The target is a bacterial YopX protein domain-containing protein.

Target sequence: MEIKNRIWMNGNLEWYAYIGDAEVFLGSREVPIPLEEGDRWTNIYGDVFQVMDGFITLVERVEPPQRYW

Starting minibinder: SNLSPEEKFNELIAAYDALEAALKNGESDETVKAANEEARRRFDELDISELSAEQRKEIAGKARRLIDLFKKRGPSLKDFRFEYPFVFVRQ

Co-folded model of the target and the binder:
Amino acid sequence: MEIKNRIWMNGNLEWYAYIGDAEVFLGSREVPIPLEEGDRWTNIYGDVFQVMDGFITLVERVEPPQRYW
Amino acid sequence: SNLSPEEKFNELIAAYDALEAALKNGESDETVKAANEEARRRFDELDISELSAEQRKEIAGKARRLIDLFKKRGPSLKDFRFEYPFVFVRQ
């Protein structure tokens, strides 16, 4: 099964992907490139990602909630 | 005259090789960015489904080496983007 997200590295060696319509920071050196199904990592902000059914999924966010607006 | 899938593959490989050479030779940030943009254009023109398994592996292997070279070079530039061809890794 292929990884279905568009994924790129910027000039600061930081990985991003589209998740839905949003450009989402994945991480830097902690991202297991090349990605495989089931891969799981935590970026420097504490967000946890996992490859599930070929999609990069944000499975945990540990930052405090934003305001409700 | 549109390029065949084989010709598009060869142009992508040539673009990856030029980018690799620019990285290995310590070329300027502008030169590396230009080579990277050419590789992106060739990648966007390619239909992966028309390639053999061997061609896909070659692309993935070269992309892996490019990532290693970018890591050795270190943080570089604003507005830089290397697209990783993940579809070529799943064999």

All structures and shifts in binding described here come from computation, not from measurement.

Problem: The binder's I67 rests against target W15, P75 against target N12 and L13, and F80 against target N10 and G11, while F82 makes a backbone hydrogen bond with target M9. What happens with I67F, P75M, F80Y and F82M together?

Solution: Predicted affinity falls, so the starting design remains the parent sequence. The model cannot place this mutant reliably on the target, leaving no contacts to show which change is responsible.

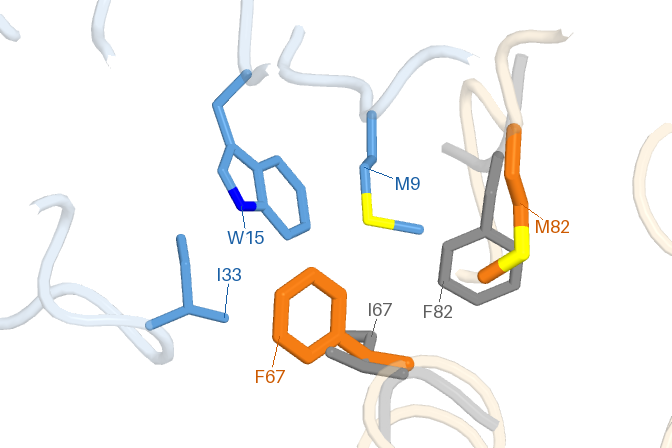
I67F and F82M overlaid on the parent's pose near target M9, W15 and I33, with old side chains gray, new ones orange and target residues blue. The close-ups each come from a single predicted structure, whose polar contacts are dashed; the text goes by what most predictions agree on, which may be fewer bonds.

Problem: Binder R81 lies against target W8, near the similarly positive R6. Binder F86 sits among target I3, I7, I33, P34 and L35. How do R81E and F86Y fare?

Solution: Predicted affinity is essentially unchanged, and neither change is kept. E81 retains the W8 contact without the charge repulsion, Y86 meets target I3, N5 and I7, and binder F80 gains a backbone hydrogen bond with target G11. Losing position 86's contacts with I33, P34 and L35 may offset the gains.

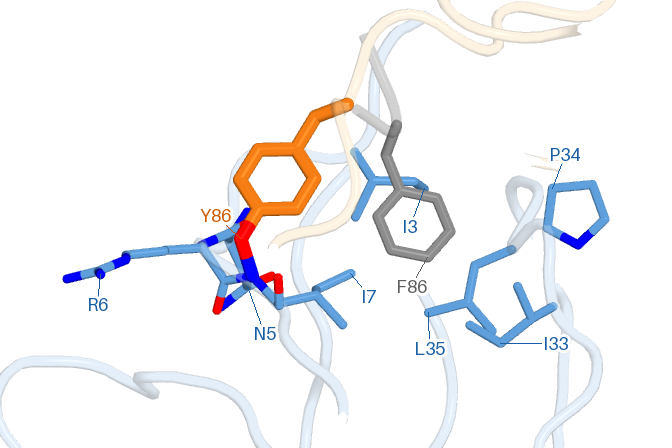
F86Y among target I3, N5, I7, I33, P34 and L35.

Problem: Binder E83 forms a salt bridge with target R6. Its neighbor Y84 pairs backbones with target I7 and leans on target W15, I33 and P34. What do E83Y and Y84R do?

Solution: The calculation strongly disfavors the pair and yields no dependable structure of the complex. A likely reason is that Y84R puts a charge where an aromatic ring covered a hydrophobic patch, although E83Y also removes the salt bridge.

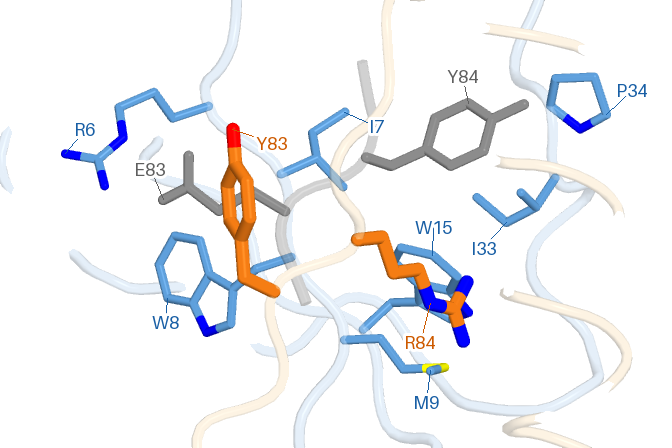
E83Y and Y84R on the parent's pose, near target R6, I7, W15 and I33.

Problem: F70, in the binder's third helix, presses against target M9. What follows from the single change F70L?

Solution: Predicted affinity rises, and this mutant becomes the parent sequence. L70 still contacts M9, while binder F80 gives up its contact with target N10 and gains a backbone hydrogen bond with target G11. Leucine is hydrophobic like phenylalanine but smaller, which may let the nearby binder loop settle more comfortably.

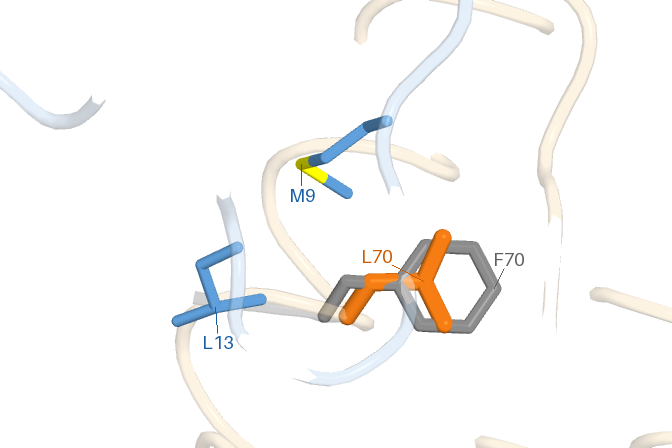
F70L beside target M9 and L13.

Problem: Binder S76 shares a backbone hydrogen bond with target G11, and R81 still sits against target W8, near R6. What is the effect of S76Q with R81E?

Solution: The mutant is less likely to bind, by the model. Q76 keeps the backbone bond and E81 adds a hydrogen bond to W8, so the contacts do not explain the loss. R81E appeared earlier in a neutral pair, which casts suspicion on S76Q without isolating it.

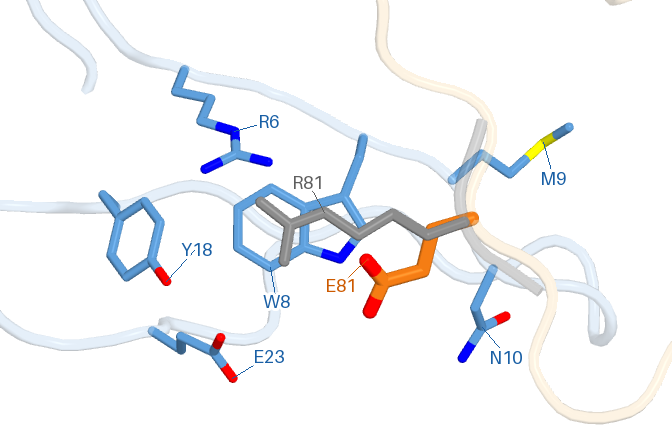
R81E with target R6, W8, Y18 and E23.

Problem: Along the binder, R81 touches target W8, Y84 touches target I7, W15 and I33, F86 touches target I3 and L35, and F88 touches target M1 and E36. Where do R81L, Y84L, F86Y and F88V lead?

Solution: Predicted affinity falls steeply, and the binder's placement becomes uncertain. Leucine at 84 is hydrophobic, but it may cover the W15 patch less well than a broad ring does. The other changes could share the blame.

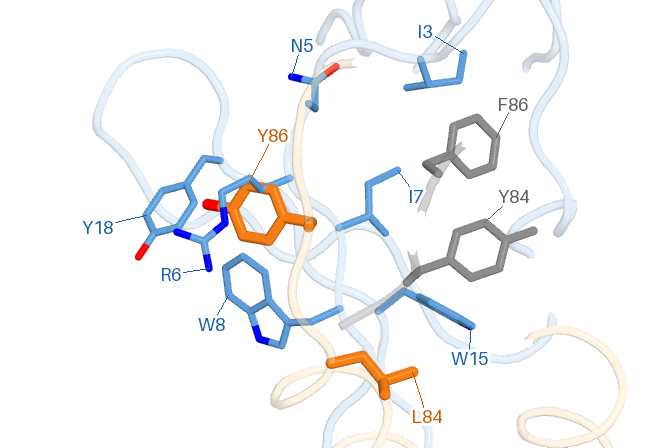
Y84L and F86Y on the parent's pose, near target I3, I7 and W15.

Problem: Binder K71 grazes target L13, F80 and F82 make backbone hydrogen bonds with target G11 and M9, and R90 has no consistent partner. How does the model treat K71T, F80I, F82S and R90H?

Solution: It rates the mutant far less likely to bind and settles on no clear arrangement. Isoleucine and serine could in principle make the same backbone bonds, so the two phenylalanine rings may help hold this stretch in shape.

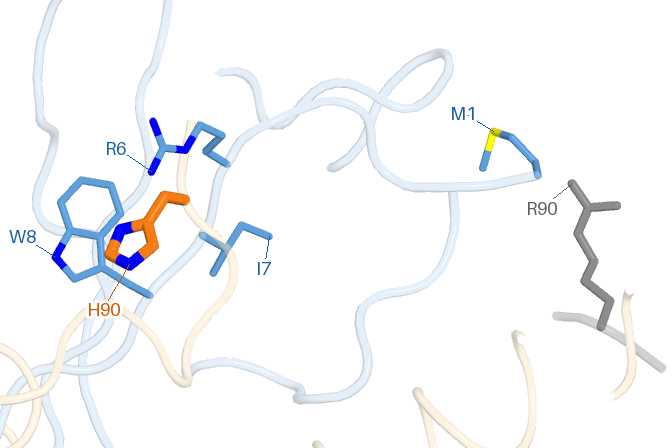
R90H on the parent's pose, with target M1, R6, I7 and W8.

Problem: Binder E83 has its salt bridge to target R6, and F88 lies against target M1 and E36. What comes of E83D and F88R?

Solution: The calculation favors the pair, and both changes join F70L in the parent sequence. The shorter D83 loses the bridge and only brushes target I7 and W8, but R88 lies along target E2 and forms a new salt bridge with it. A positive side chain plausibly suits this acidic spot, though neither change is tested alone.

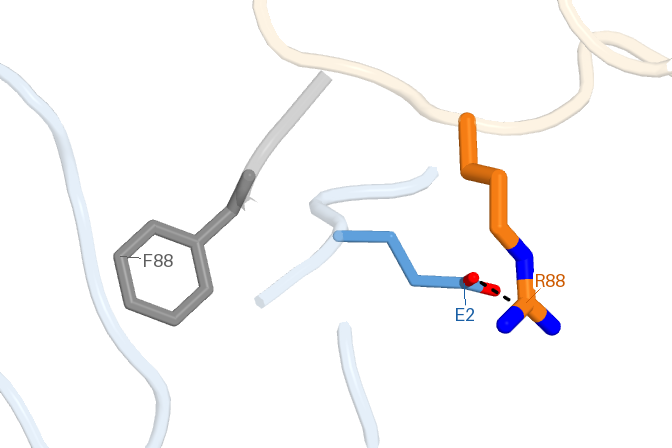
F88R beside target E2, with the old binder overlaid on the new pose.

Problem: Binder R64 hydrogen-bonds to the backbone of target I33, and G74 skims target G11 and L13. Binder F80 rests on G11, while R81 contacts target W8 and now forms a salt bridge with target E23. What about R64Y, G74V, F80G and R81W?

Solution: These changes are expected to reduce affinity sharply. No trustworthy complex emerges, but there are several plausible causes: both arginines' polar interactions go, the ring at 80 disappears, and valine restricts a loop where glycine allowed more freedom.

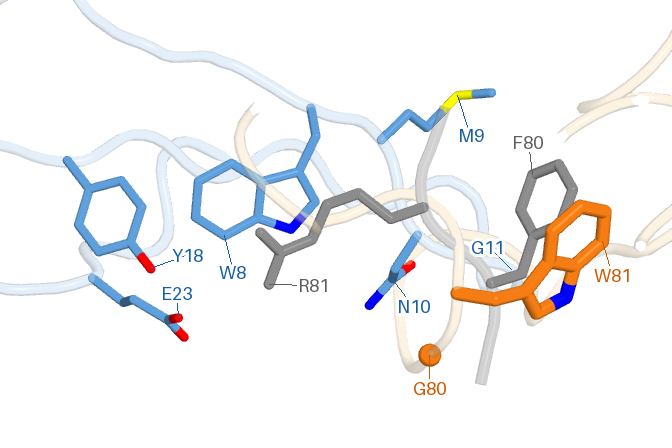
R81W and F80G on the parent's pose, near target W8, G11 and E23.

Problem: Binder R64 reaches the backbone of target I33, L77 lightly touches target G11, D83 brushes target I7 and W8, and R90 makes no lasting contact. What results from R64K, L77H, D83R and R90S?

Solution: The mutant is heavily disfavored by the calculation, and its position is unresolved. D83R reverses a charge in a strand that passes the target's positive R6, so repulsion is one possibility. Lysine may also be an imperfect substitute at 64.

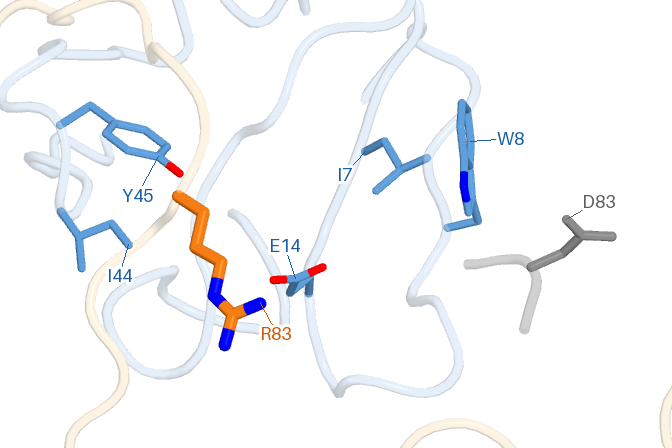
D83R on the parent's pose, near target I7, W8 and E14.

Problem: Binder L70 meets target M9, F82 pairs with that residue's backbone, F80 lies on target G11, and R90 has no regular partner. How do L70W, F80M, F82L and R90D play out?

Solution: Predicted affinity drops a long way, with no reliable contacts to inspect. Since leucine is favored over phenylalanine at 70, the still larger tryptophan may crowd M9. Losing the rings at 80 and 82 could matter as much.

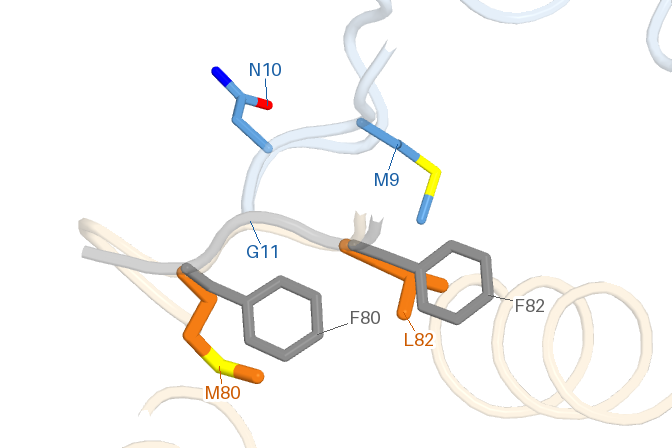
F80M and F82L beside target M9, N10 and G11.

Problem: F80 sits in a binder loop, against target G11. What does F80T do on its own?

Solution: By the model, binding becomes much less likely, and the binder has no well-defined place on the target. This time the loss belongs to one position. Glycine has no side chain, so G11 offers bare backbone that a flat ring can probably cover better than a small, polar threonine. The ring may also brace the binder's own loop.

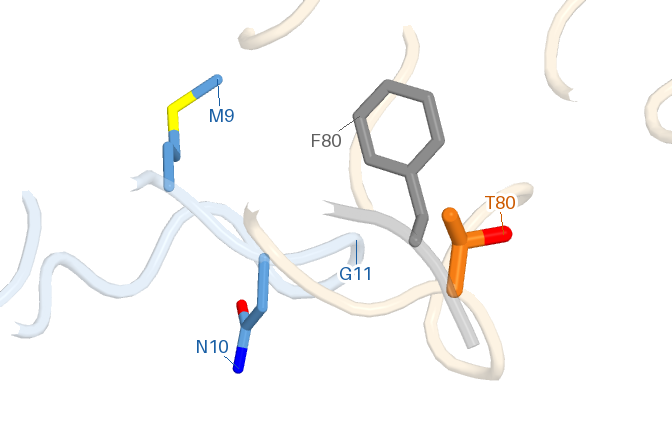
F80T on the parent's pose, near target M9, N10 and G11.

Problem: Binder I67 contacts target W15, K78 has no stable partner, V87 grazes target I3, and R88 forms the salt bridge with target E2. What happens with I67V, K78G, V87I and R88L?

Solution: The set is expected to reduce affinity. V67 still meets W15, but G78, I87 and L88 touch the target only faintly. Binder F86 gains contact with I3, while Y84 loses a hydrogen bond to the backbone of target L35. That bond and the missing E2 salt bridge are the likeliest costs.

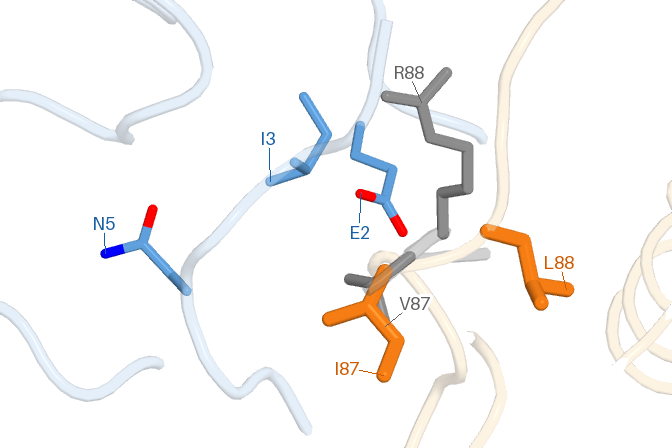
R88L and V87I with target E2, I3 and N5.

Problem: Binder I67 lies against target W15, and P75 against target N12 and L13. How does the calculation respond to I67W and P75I?

Solution: It strongly disfavors them and cannot locate the binder with any certainty. Tryptophan may be too bulky beside W15, and replacing proline may loosen the loop that approaches N12 and L13.

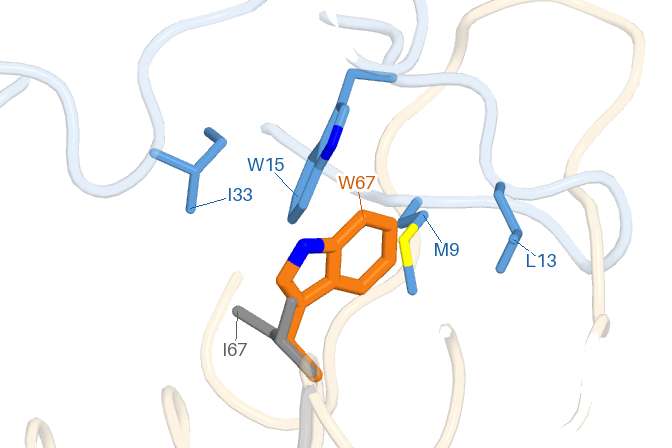
I67W on the parent's pose, near target M9, L13, W15 and I33.

Problem: The binder's helical residues E45 and A60 make no regular contact with the target. In its tail, F86 rests on target P34 and V87 just reaches target I3. What do E45A, A60R, F86S and V87L bring?

Solution: Predicted affinity rises sharply, and all four changes enter the parent sequence. The binder repositions, with R60 forming a salt bridge to target E2. S86 contacts I3 and hydrogen-bonds to the backbone of target N5, while L87 lies against target E2 and K4 and pairs backbones with I3. A45 still has no partner.

Unchanged residues join in: binder R56 meets E2, and R88 makes a backbone hydrogen bond with K4, although it now sits near the target's positive R6. The likely gain is that the tail runs along the target's N-terminal segment, backbone to backbone, while the helix supplies positive charge to E2. No single change can take the credit.

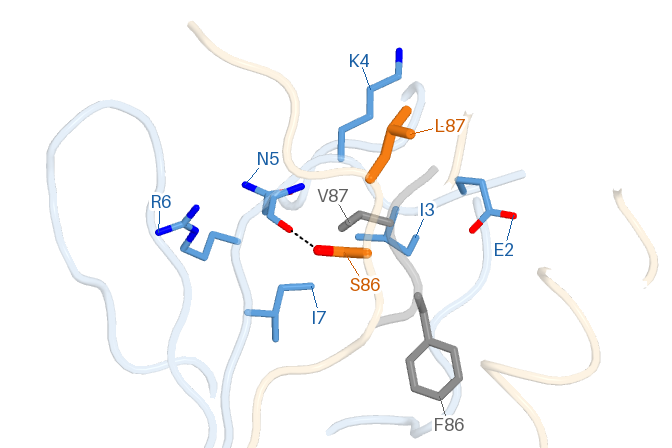
F86S and V87L along target E2 to I7, with the old binder overlaid on the new pose.

Problem: Binder R60 now pairs with target E2, L70 contacts target M9, D83 skims target I7 and W8, and S86 engages target I3 and N5. What follows from R60P, L70R, D83A and S86A?

Solution: The mutant is far less likely to bind, by the model, and its contacts cannot be assigned. Proline removes a salt bridge and probably disturbs the helix, arginine brings a charge to a hydrophobic contact, and alanine lacks serine's hydroxyl. Any of these could contribute.

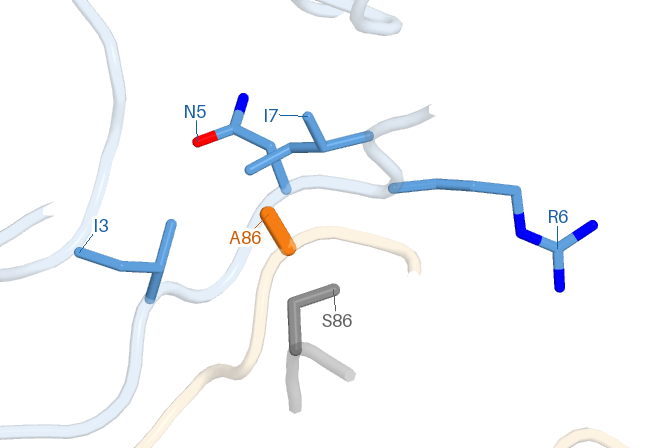
S86A on the parent's pose, near target I3, N5, R6 and I7.

Problem: Binder N36 has no consistent target partner, R56 forms a salt bridge with target E2, I67 touches target W15 and I33, and F82 pairs backbones with target M9. How do N36D, R56K, I67M and F82M fare?

Solution: A large fall in affinity is predicted, and no convincing bound structure results. Most of these swaps are chemically mild, so side-chain shape may matter: flexible methionine might not stand in for a branched isoleucine or a rigid ring.

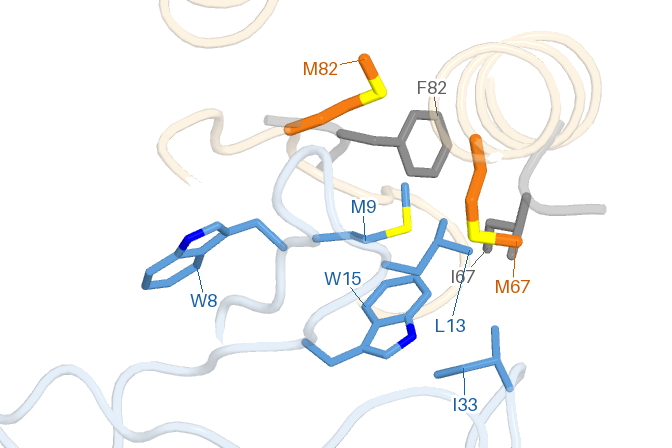
I67M and F82M beside target M9, W15 and I33.

Problem: Binder F82 bonds to the backbone of target M9, and P85 brushes target E2. Binder R88 and V89 both make backbone hydrogen bonds with target K4, with R88 also touching target R6 and V89 touching target F55. What about F82V, P85I, R88W and V89M?

Solution: The calculation disfavors this mutant by a wide margin and leaves its placement in doubt. Any relief from removing a positive charge near R6 seems outweighed, perhaps by the lost ring at 82 or a bulkier tail that no longer lines up with K4.

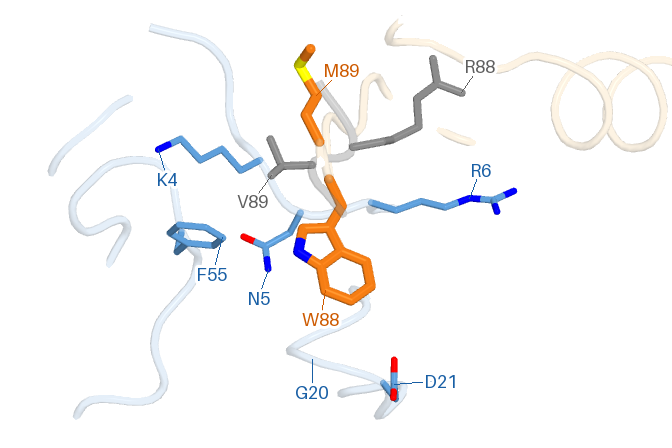
R88W and V89M near target K4, R6 and F55.

Problem: Binder P75 rests on target N12 and L13, L77 grazes target G11, D83 grazes target I7 and W8, and S86 contacts target I3 while bonding to N5. What is the effect of P75M, L77E, D83A and S86H?

Solution: They are expected to reduce affinity greatly. Without a dependable complex the cause is open, but histidine may not fit where serine reaches the target backbone, and the loop again loses its proline.

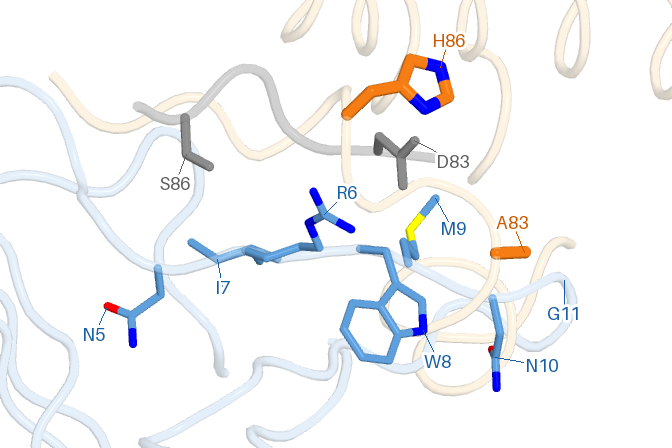
S86H and D83A on the parent's pose, near target N5, R6, I7 and W8.

The best design overall carries E45A, A60R, F70L, E83D, F86S, V87L and F88R. Its predicted affinity is far above that of the starting design, and its interface is modelled with confidence.

Final sequence: SNLSPEEKFNELIAAYDALEAALKNGESDETVKAANEEARRRFDALDISELSAEQRKEIRGKARRLIDLLKKRGPSLKDFRFDYPSLRVRQ

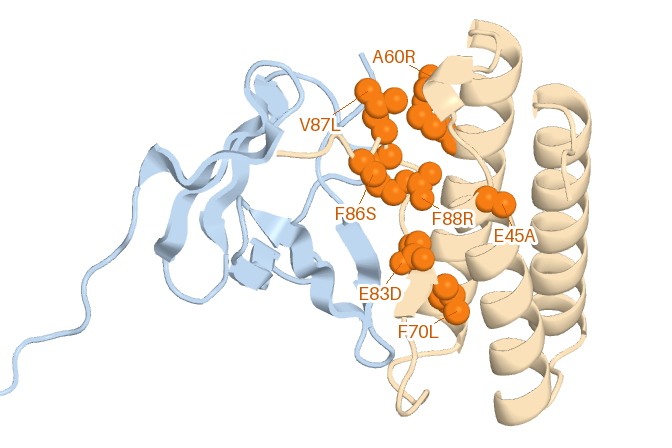
The final complex, with the target pale blue, the binder pale orange and side chains that differ from the start as orange spheres.

The predictions favor a binder that follows the target's backbone from I3 to G11. Binder S76 and F80 hydrogen-bond with target G11, F82 with M9, Y84 with I7, S86 with N5, L87 with I3, and R88 and V89 with K4. Side chains appear to support this pairing. The clearest case is phenylalanine at binder position 80, while combined changes suggest keeping aromatic rings at 82 and 84 and proline at 75. In the tail, the favored combination has a small, polar serine at 86 and aliphatic residues at 87 and 89.

From the binder's third helix, the model prefers medium-sized hydrophobic side chains, with isoleucine at 67 against target W15 and I33, and leucine at 70 against target M9. Arginines at 56 and 60 complement the target's acidic E2. The calculations argue against large rings at binder positions 67 and 70, a positive charge at 70, 83 or 84, and proline within the helix, although that evidence comes mostly from mutants with several changes. Their firmest warning is against trading the ring at 80 for a small side chain such as threonine.